Substitutions in a nanobody against a Sphingomonas winged helix-turn-helix protein

Target, a winged helix-turn-helix domain-containing protein from Sphingomonas: MTLGDLRIDPVERRVEREGRAIALLPREYALLLHLARSAGRSIAREELLAAVWGLRFDPGTNVVEVHVSRLRAKLDRGFAAPMLVTDKGRGYRLIARADPQP

Starting nanobody, numbered sequentially along the chain: QVQLQESGGGLVQPGGSLTLSCAASGYTDDIEATGWFRQAPGKENEGVAAIKRYSGKTTYADSVKGRFTISRDNAKDTVYLRMNSLKPEDTAIYYCASIAIYPDDDDDDVYWGQGTQVTVSS

The predicted pose of the binder on its target:
Amino acid sequence: MTLGDLRIDPVERRVEREGRAIALLPREYALLLHLARSAGRSIAREELLAAVWGLRFDPGTNVVEVHVSRLRAKLDRGFAAPMLVTDKGRGYRLIARADPQP
Amino acid sequence: QVQLQESGGGLVQPGGSLTLSCAASGYTDDIEATGWFRQAPGKENEGVAAIKRYSGKTTYADSVKGRFTISRDNAKDTVYLRMNSLKPEDTAIYYCASIAIYPDDDDDDVYWGQGTQVTVSS
Repeated sequence: MTLGDLRIDPVERRVEREGRAIALLPREYALLLHLARSAGRSIAREELLAAVWGLRFDPGTNVVEVHVSRLRAKLDRGFAAPMLVTDKGRGYRLIARADPQP
Repeated sequence: QVQLQESGGGLVQPGGSLTLSCAASGYTDDIEATGWFRQAPGKENEGVAAIKRYSGKTTYADSVKGRFTISRDNAKDTVYLRMNSLKPEDTAIYYCASIAIYPDDDDDDVYWGQGTQVTVSS
């Protein structure tokens, strides 16, 4: 799977951005994969709870926010443009266009 | 690691009451919330109620508000679901689940019990 500068290999569970390997923990990988399959669409916390954690009820913890923060730190740090954005009041979105400065 | 054991399920008539227990053992200090979920035959798992460990804040599904009460005894690491005014549609396997969050750990962050059957038959 390719999404802009992001390459995801679901067989080997490998992630690269601009040819650089990004090491993700299993839950972080599952979170990225779900966002990537719906790239460009804002995904609500409730959908992430259900899809990634199997929780079809919001327990009121920060489990989603913690994992989004961990994923963002690995995915976007050291690159020119963020790919993982927060849509306040709606959820999280993985944008397909990374614009790595020339 | 956290292990959860549900108890208190059974057969009850409509309008009756049951109290479910969810006893936690193992590394329970990092549990932040515990909830009850249920799955009826042929339906998806749905959340019923949750309680945050330290604040005690509770959340309920609309279908059980006013009939079910979740509570926690932190000294026993046990969460209870008191179910009153039971209806046939409450028939399901009830599972407890606890959420533990470790900033630096890749262990599972949600732990499930094995489930306890509740049957409300008219």

All structures and outcomes here were computed by a prediction model, not measured, and real binding may differ.

The first variant combined K52Q in CDR2 with I101L in CDR3 and showed about the same predicted affinity as the start. Like the lysine before it, the binder's Gln52 lay against target Gly60 and hydrogen-bonded to its backbone, so that contact did not appear to need a positive charge. Leu101 kept the isoleucine's contacts with target Asn62 and Val63 but no longer reached Val66. The starting sequence remained the working design.

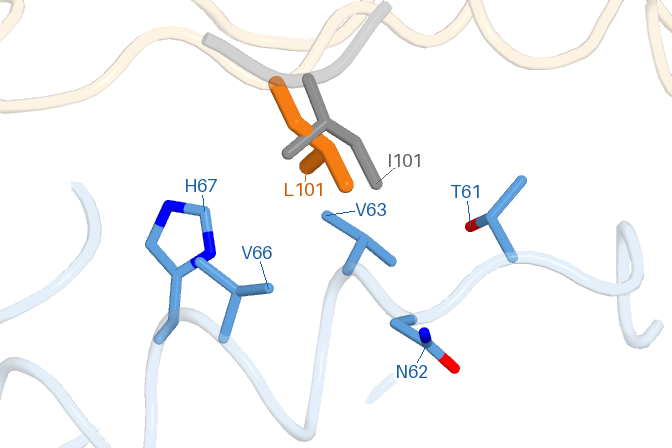
I101L beside target Asn62, Val63 and Val66, with the old side chain in gray, the new one in orange and target residues in blue. Throughout, dashed lines are the polar contacts of just the one model drawn; some don't hold up in repeat predictions, and the text doesn't count them.

With E32Y in CDR1 and A50L in CDR2, the complex was expected to be far less stable. The binder's Glu32 had only grazed target Thr61, while Ala50 had rested against Phe57 in the same target loop. The variant could not be placed reliably, leaving no new contacts to compare. Both substitutions added bulk and may have crowded the loop, but their effects could not be separated, and both were discarded.

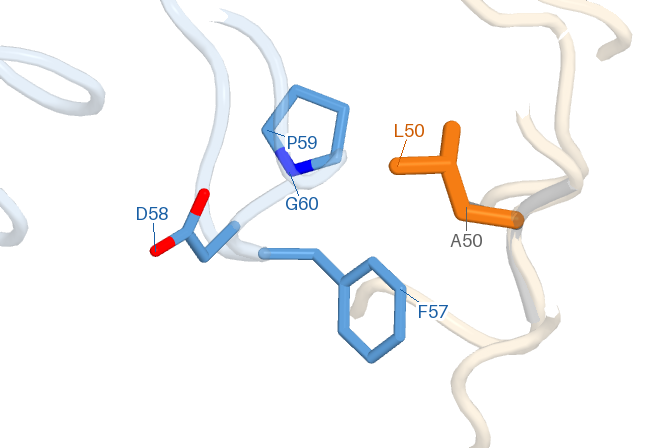
A50L near target Phe57 and Pro59, with the variant overlaid on the earlier design's pose.

T59R, in CDR2, made predicted binding stronger. The threonine had touched only target Phe57. Arginine kept that contact and extended to target Asp58, forming a salt bridge with its side chain and a hydrogen bond to its backbone. A long, positive side chain suits an acidic loop residue, and this pairing probably explained the gain. Elsewhere, the binder's Ala50 picked up target Pro59, and its Asp107 settled against target Pro26 and Arg27. This variant became the working design.

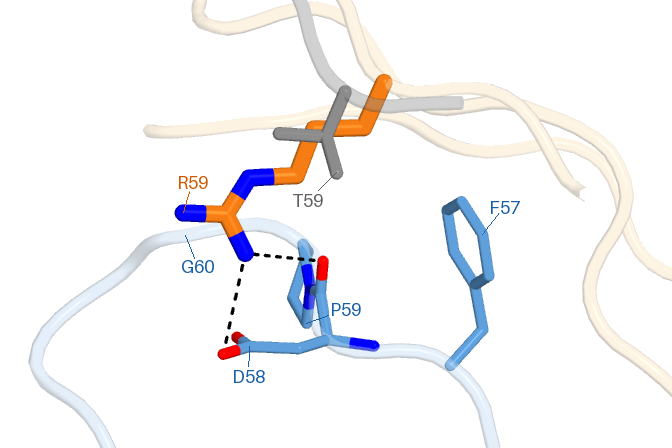
T59R alongside target Phe57, Asp58, Pro59 and Gly60.

The CDR3 pair Y102S and V110Y led to a large loss in predicted affinity. The binder's Tyr102 had hydrogen-bonded through its backbone to target Arg70, and Val110 had sat against target Trp53 and Leu55. No dependable pose emerged for the variant. Serine could in principle make the same backbone bond, so a change in the shape of CDR3, or a tyrosine too large for the valine's hydrophobic site, seemed more plausible than simple loss of that bond. Neither substitution was kept.

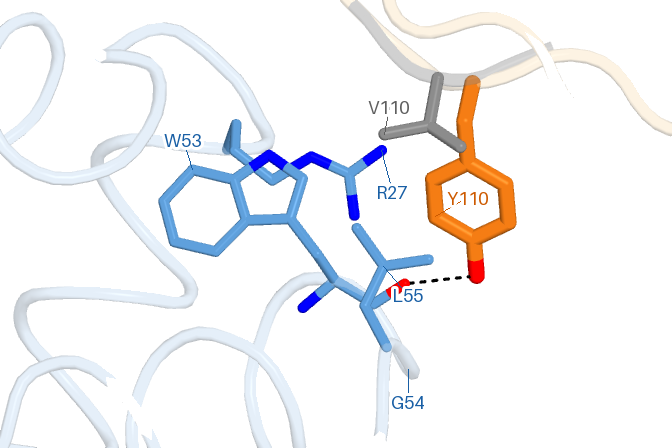
V110Y near target Trp53 and Leu55.

Benchmarked against the working design, the E32D variant ranked about equally for predicted binding. Glutamate had only brushed target Thr61 and Asn62, whereas the shorter aspartate lay against Thr61 and hydrogen-bonded to it and to the Asn62 backbone. Losses elsewhere may have offset this: the binder's Lys52 gave up its bond to target Gly60, Ala50 left target Phe57, and Asp109 no longer nestled against target Trp53. The working design was unchanged.

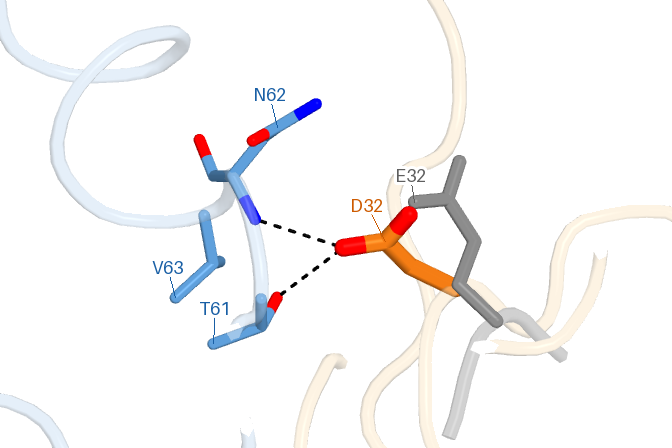
E32D beside target Thr61, Asn62 and Val63.

D104E with D105E, both in CDR3, was a probable wash in the prediction. The binder's Asp104 had no consistent partner, and Glu104 only skimmed target Arg70. Asp105 had rested on target Leu25, a contact that loosened with glutamate, and the binder's Asp107 slipped away from target Pro26 and Arg27. Lengthening these acidic side chains produced no new salt bridge, and the pair was set aside.

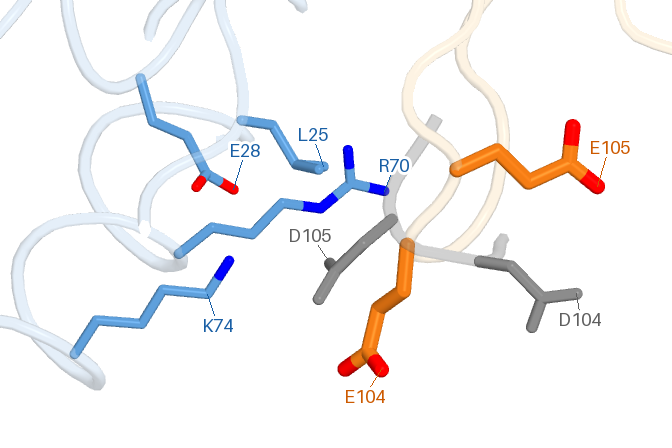
D104E and D105E near target Leu25, Glu28, Arg70 and Lys74.

Variant I101M, evaluated against the target, showed a loss in predicted affinity. The binder's isoleucine had fitted against target Asn62, Val63 and Val66, where a loop runs into a helix, but methionine made only a glancing contact with Asn62. The binder's Pro103 gained target Val66 and His67, while Tyr102 lost its backbone bond to target Arg70. Since leucine had been tolerated in the first variant, this patch seemed to prefer a compact, branched hydrophobic side chain to a long, flexible one. Ile101 was retained.

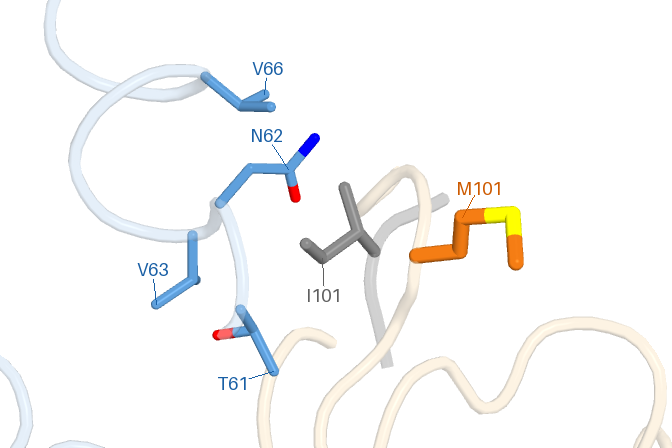
I101M facing target Asn62, Val63 and Val66.

Once the binder acquired R59T and D104Y, the modelled complex was less stable. Restoring threonine removed the salt bridge and hydrogen bond to target Asp58, leaving only the contact with Phe57. Tyr104, at a previously unengaged position, made only faint contact with target Leu25 and Arg70. The result mirrored the earlier gain from T59R, which pointed to the missing arginine, although a contribution from the tyrosine could not be excluded. The working design kept Arg59 and Asp104.

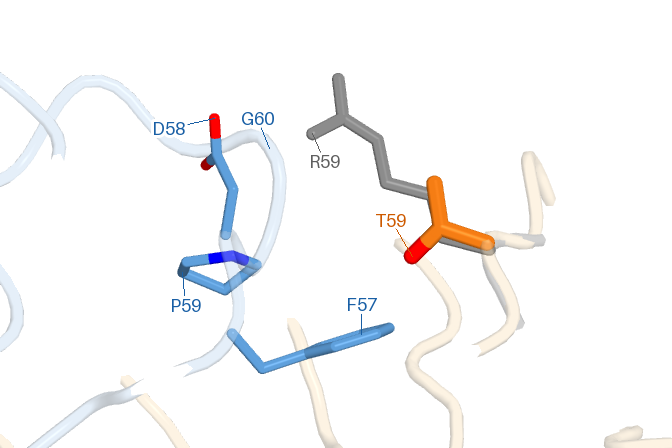
R59T next to target Phe57 and Asp58.

I99Y, in CDR3, made predicted binding much weaker. The binder's Ile99 had been tucked among target Leu55, Pro59, Thr61 and Val63, a largely nonpolar cluster well matched to an aliphatic side chain. With tyrosine, the model found no trustworthy arrangement of the complex. The likeliest reading was that a rigid ring with a polar tip did not fit this space, and isoleucine stayed.

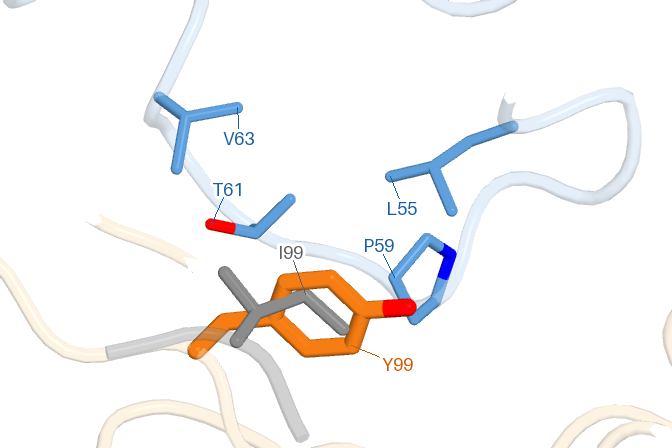
I99Y among target Leu55, Pro59, Thr61 and Val63.

Combining K52S in CDR2 with D109L in CDR3 brought a steep fall in predicted affinity. The binder's Lys52 had bonded to the backbone of target Gly60. Asp109 had formed a salt bridge with target Arg27 and hydrogen bonds to Trp53 and His67, while also touching Val63. The variant's position on the target was too uncertain to interpret. Leucine can make none of those polar side-chain interactions, so D109L was the stronger suspect, though the short serine may also have mattered. Both were dropped.

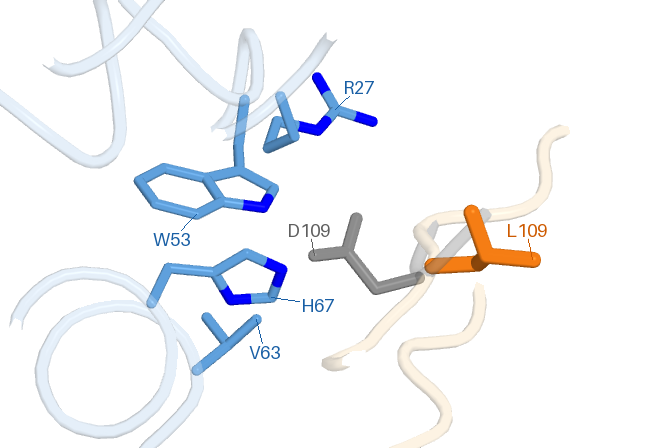
D109L near target Arg27, Trp53, Val63 and His67, with the variant superimposed on the earlier design's pose.

Compared with the working design, the A50G variant ranked higher for predicted binding. The binder's alanine had pressed against target Phe57 and Pro59, and glycine hardly touched either. The new contacts appeared in CDR1, where Glu32 hydrogen-bonded to target Thr61 and the Asn62 backbone, and Ala33 met target Gly60. Some contacts lapsed, including that of the binder's Arg59 with target Phe57. Removing the methyl group may have let the target loop settle closer, a reading consistent with the poor result for the pair containing A50L. A50G was carried forward.

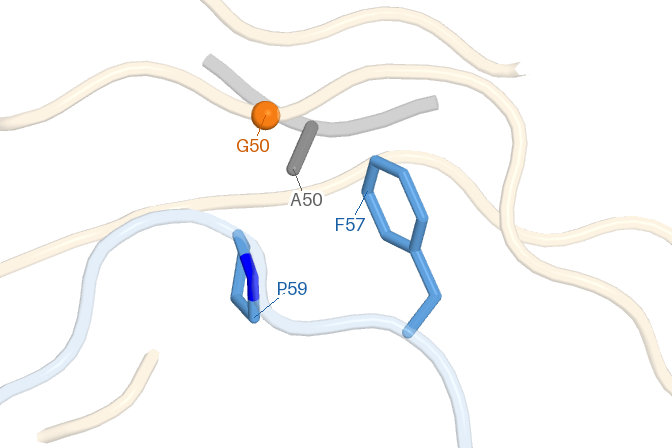
A50G opposite target Phe57 and Pro59.

A33M, in CDR1, registered as a severe impairment of predicted binding. The binder's alanine had touched target Gly60 and Thr61, and methionine touched Pro59 and Thr61 instead. The backbone hydrogen bond between the binder's Ile51 and target Pro59 disappeared, as did the contact of binder Asp106 with target Pro26. The longer side chain probably wedged the target loop away from CDR2, so its own contacts were a poor trade. Ala33 was retained.

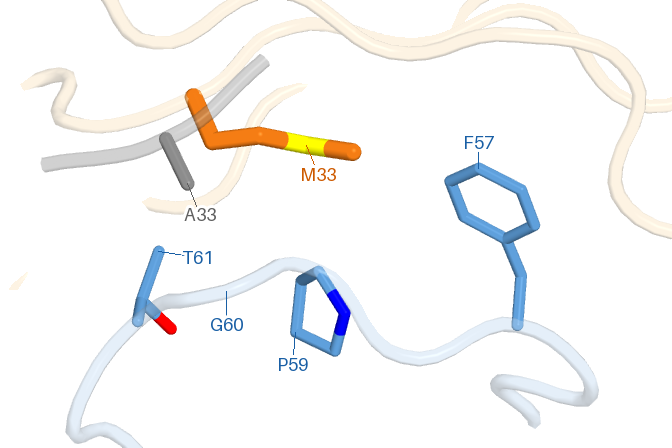
A33M against target Pro59, Gly60 and Thr61.

The variant pairing E32D with the CDR3 substitution D108F showed essentially no change in predicted affinity. The binder's Asp32 preserved the hydrogen bonds that glutamate now made to target Thr61 and Asn62. Phe108 gave up the aspartate's salt bridge with target Arg27 and found no lasting partner. That bridge appeared dispensable, perhaps because the binder's Asp109 also engaged Arg27 and now lay closer against it. The pair was not adopted.

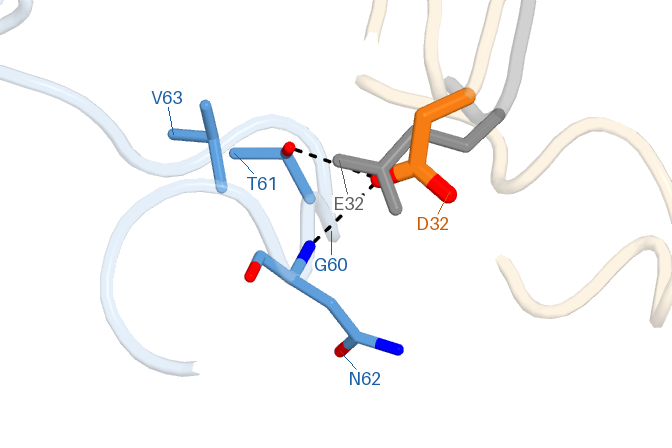
E32D near target Gly60, Thr61, Asn62 and Val63.

With E32D and the CDR3 substitution D105G, the complex was expected to be more stable. The binder's Asp32 again bonded to target Thr61 and the Asn62 backbone. Asp105 had by now only a marginal contact with target Leu25, and glycine lightly touched Leu25 and Arg70. The binder's Ala33 shifted from target Gly60 to Pro59, Ile101 gained target Asn62, and Asp107 gained target Pro26, while Phe37 lost target Leu55 and Lys52 lost its bond to target Gly60.

These exchanges did not clearly explain the gain. Glycine may have eased the turn of CDR3 or reduced repulsion within its acidic stretch. E32D had been neutral on its own in an earlier background, but D105G was never tested alone, so the credit belonged to the pair. Both entered the working design.

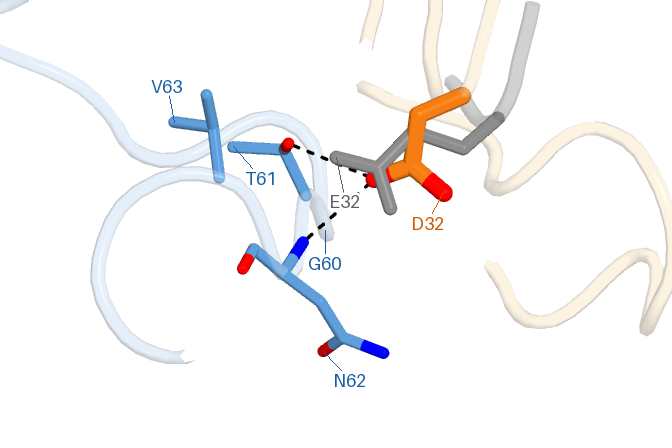
E32D with target Thr61 and Asn62 and their neighbors Gly60 and Val63.

A33V together with D109N made predicted binding weaker. The binder's Val33 added target Gly60 to the alanine's contacts with Pro59 and Thr61, but the backbone bond from binder Ile51 to target Pro59 was lost, as it had been with methionine. Asn109 still hydrogen-bonded to target Trp53, while its salt bridge to Arg27 became a neutral hydrogen bond. Crowding at position 33, loss of charge at position 109, or both could have been responsible. Neither substitution was carried forward.

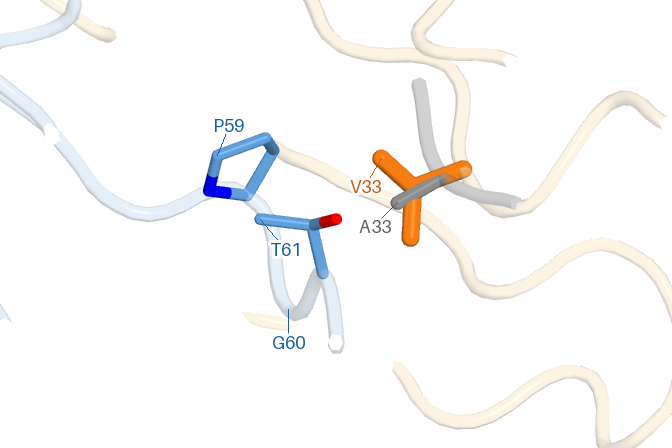
A33V beside target Pro59, Gly60 and Thr61.

I51Y, in CDR2, left predicted affinity roughly at parity. The binder's Tyr51 made the same backbone-to-backbone hydrogen bond with target Pro59 as isoleucine had, and the ring added no target contact. A bond made by the main chain can survive a change of side chain, which probably accounted for the tolerance. Ile51 stayed.

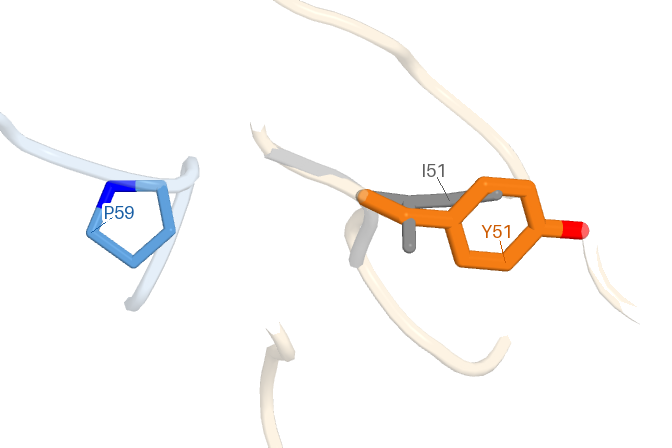
I51Y near target Pro59.

The best design overall carried E32D, A50G, T59R and D105G. It ranked far above the start for predicted binding, and its interface was modelled with confidence.

Final sequence: QVQLQESGGGLVQPGGSLTLSCAASGYTDDIDATGWFRQAPGKENEGVAGIKRYSGKTRYADSVKGRFTISRDNAKDTVYLRMNSLKPEDTAIYYCASIAIYPDGDDDDVYWGQGTQVTVSS

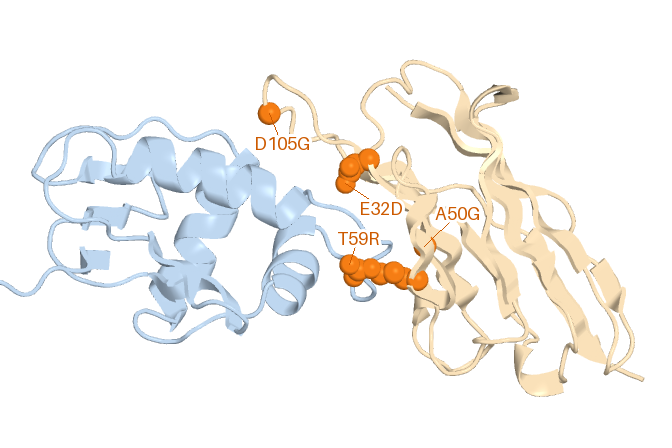
The final complex, with the target in pale blue, the binder in pale orange and side chains that differ from the start as orange spheres.

For this target, the predictions favored a close fit around the loop from Leu55 to Asn62. That meant small binder residues, alanine at 33 and glycine at 50, leaving room for the backbone of position 51 to bond with target Pro59. Arginine at binder position 59 was favored for pairing with target Asp58, even though it lay near the like-charged target Arg45. Either aspartate or glutamate at binder position 32 could hydrogen-bond to target Thr61 and Asn62.

In CDR3, the predictions favored branched aliphatic side chains: Ile99 against target Leu55, Pro59 and Val63, and Ile101 against target Asn62, Val63 and Val66. They also supported keeping Asp109 for target Arg27 and Trp53, Val110 against Trp53, and Tyr102 with its backbone bond to Arg70, although these were only changed in pairs. The binder's Asp107 contacted target Pro26 and Arg27, and its framework residues Phe37 and Trp112 covered target Phe57 and Leu55. Binder positions 51, 104 and 108 looked more permissive, and glycine at 105 helped in combination with Asp32. The clearest things to avoid were methionine at 33 or 101 and tyrosine at 99, with paired substitutions also cautioning against bulk at 50 or 110 and loss of the negative charge at 109.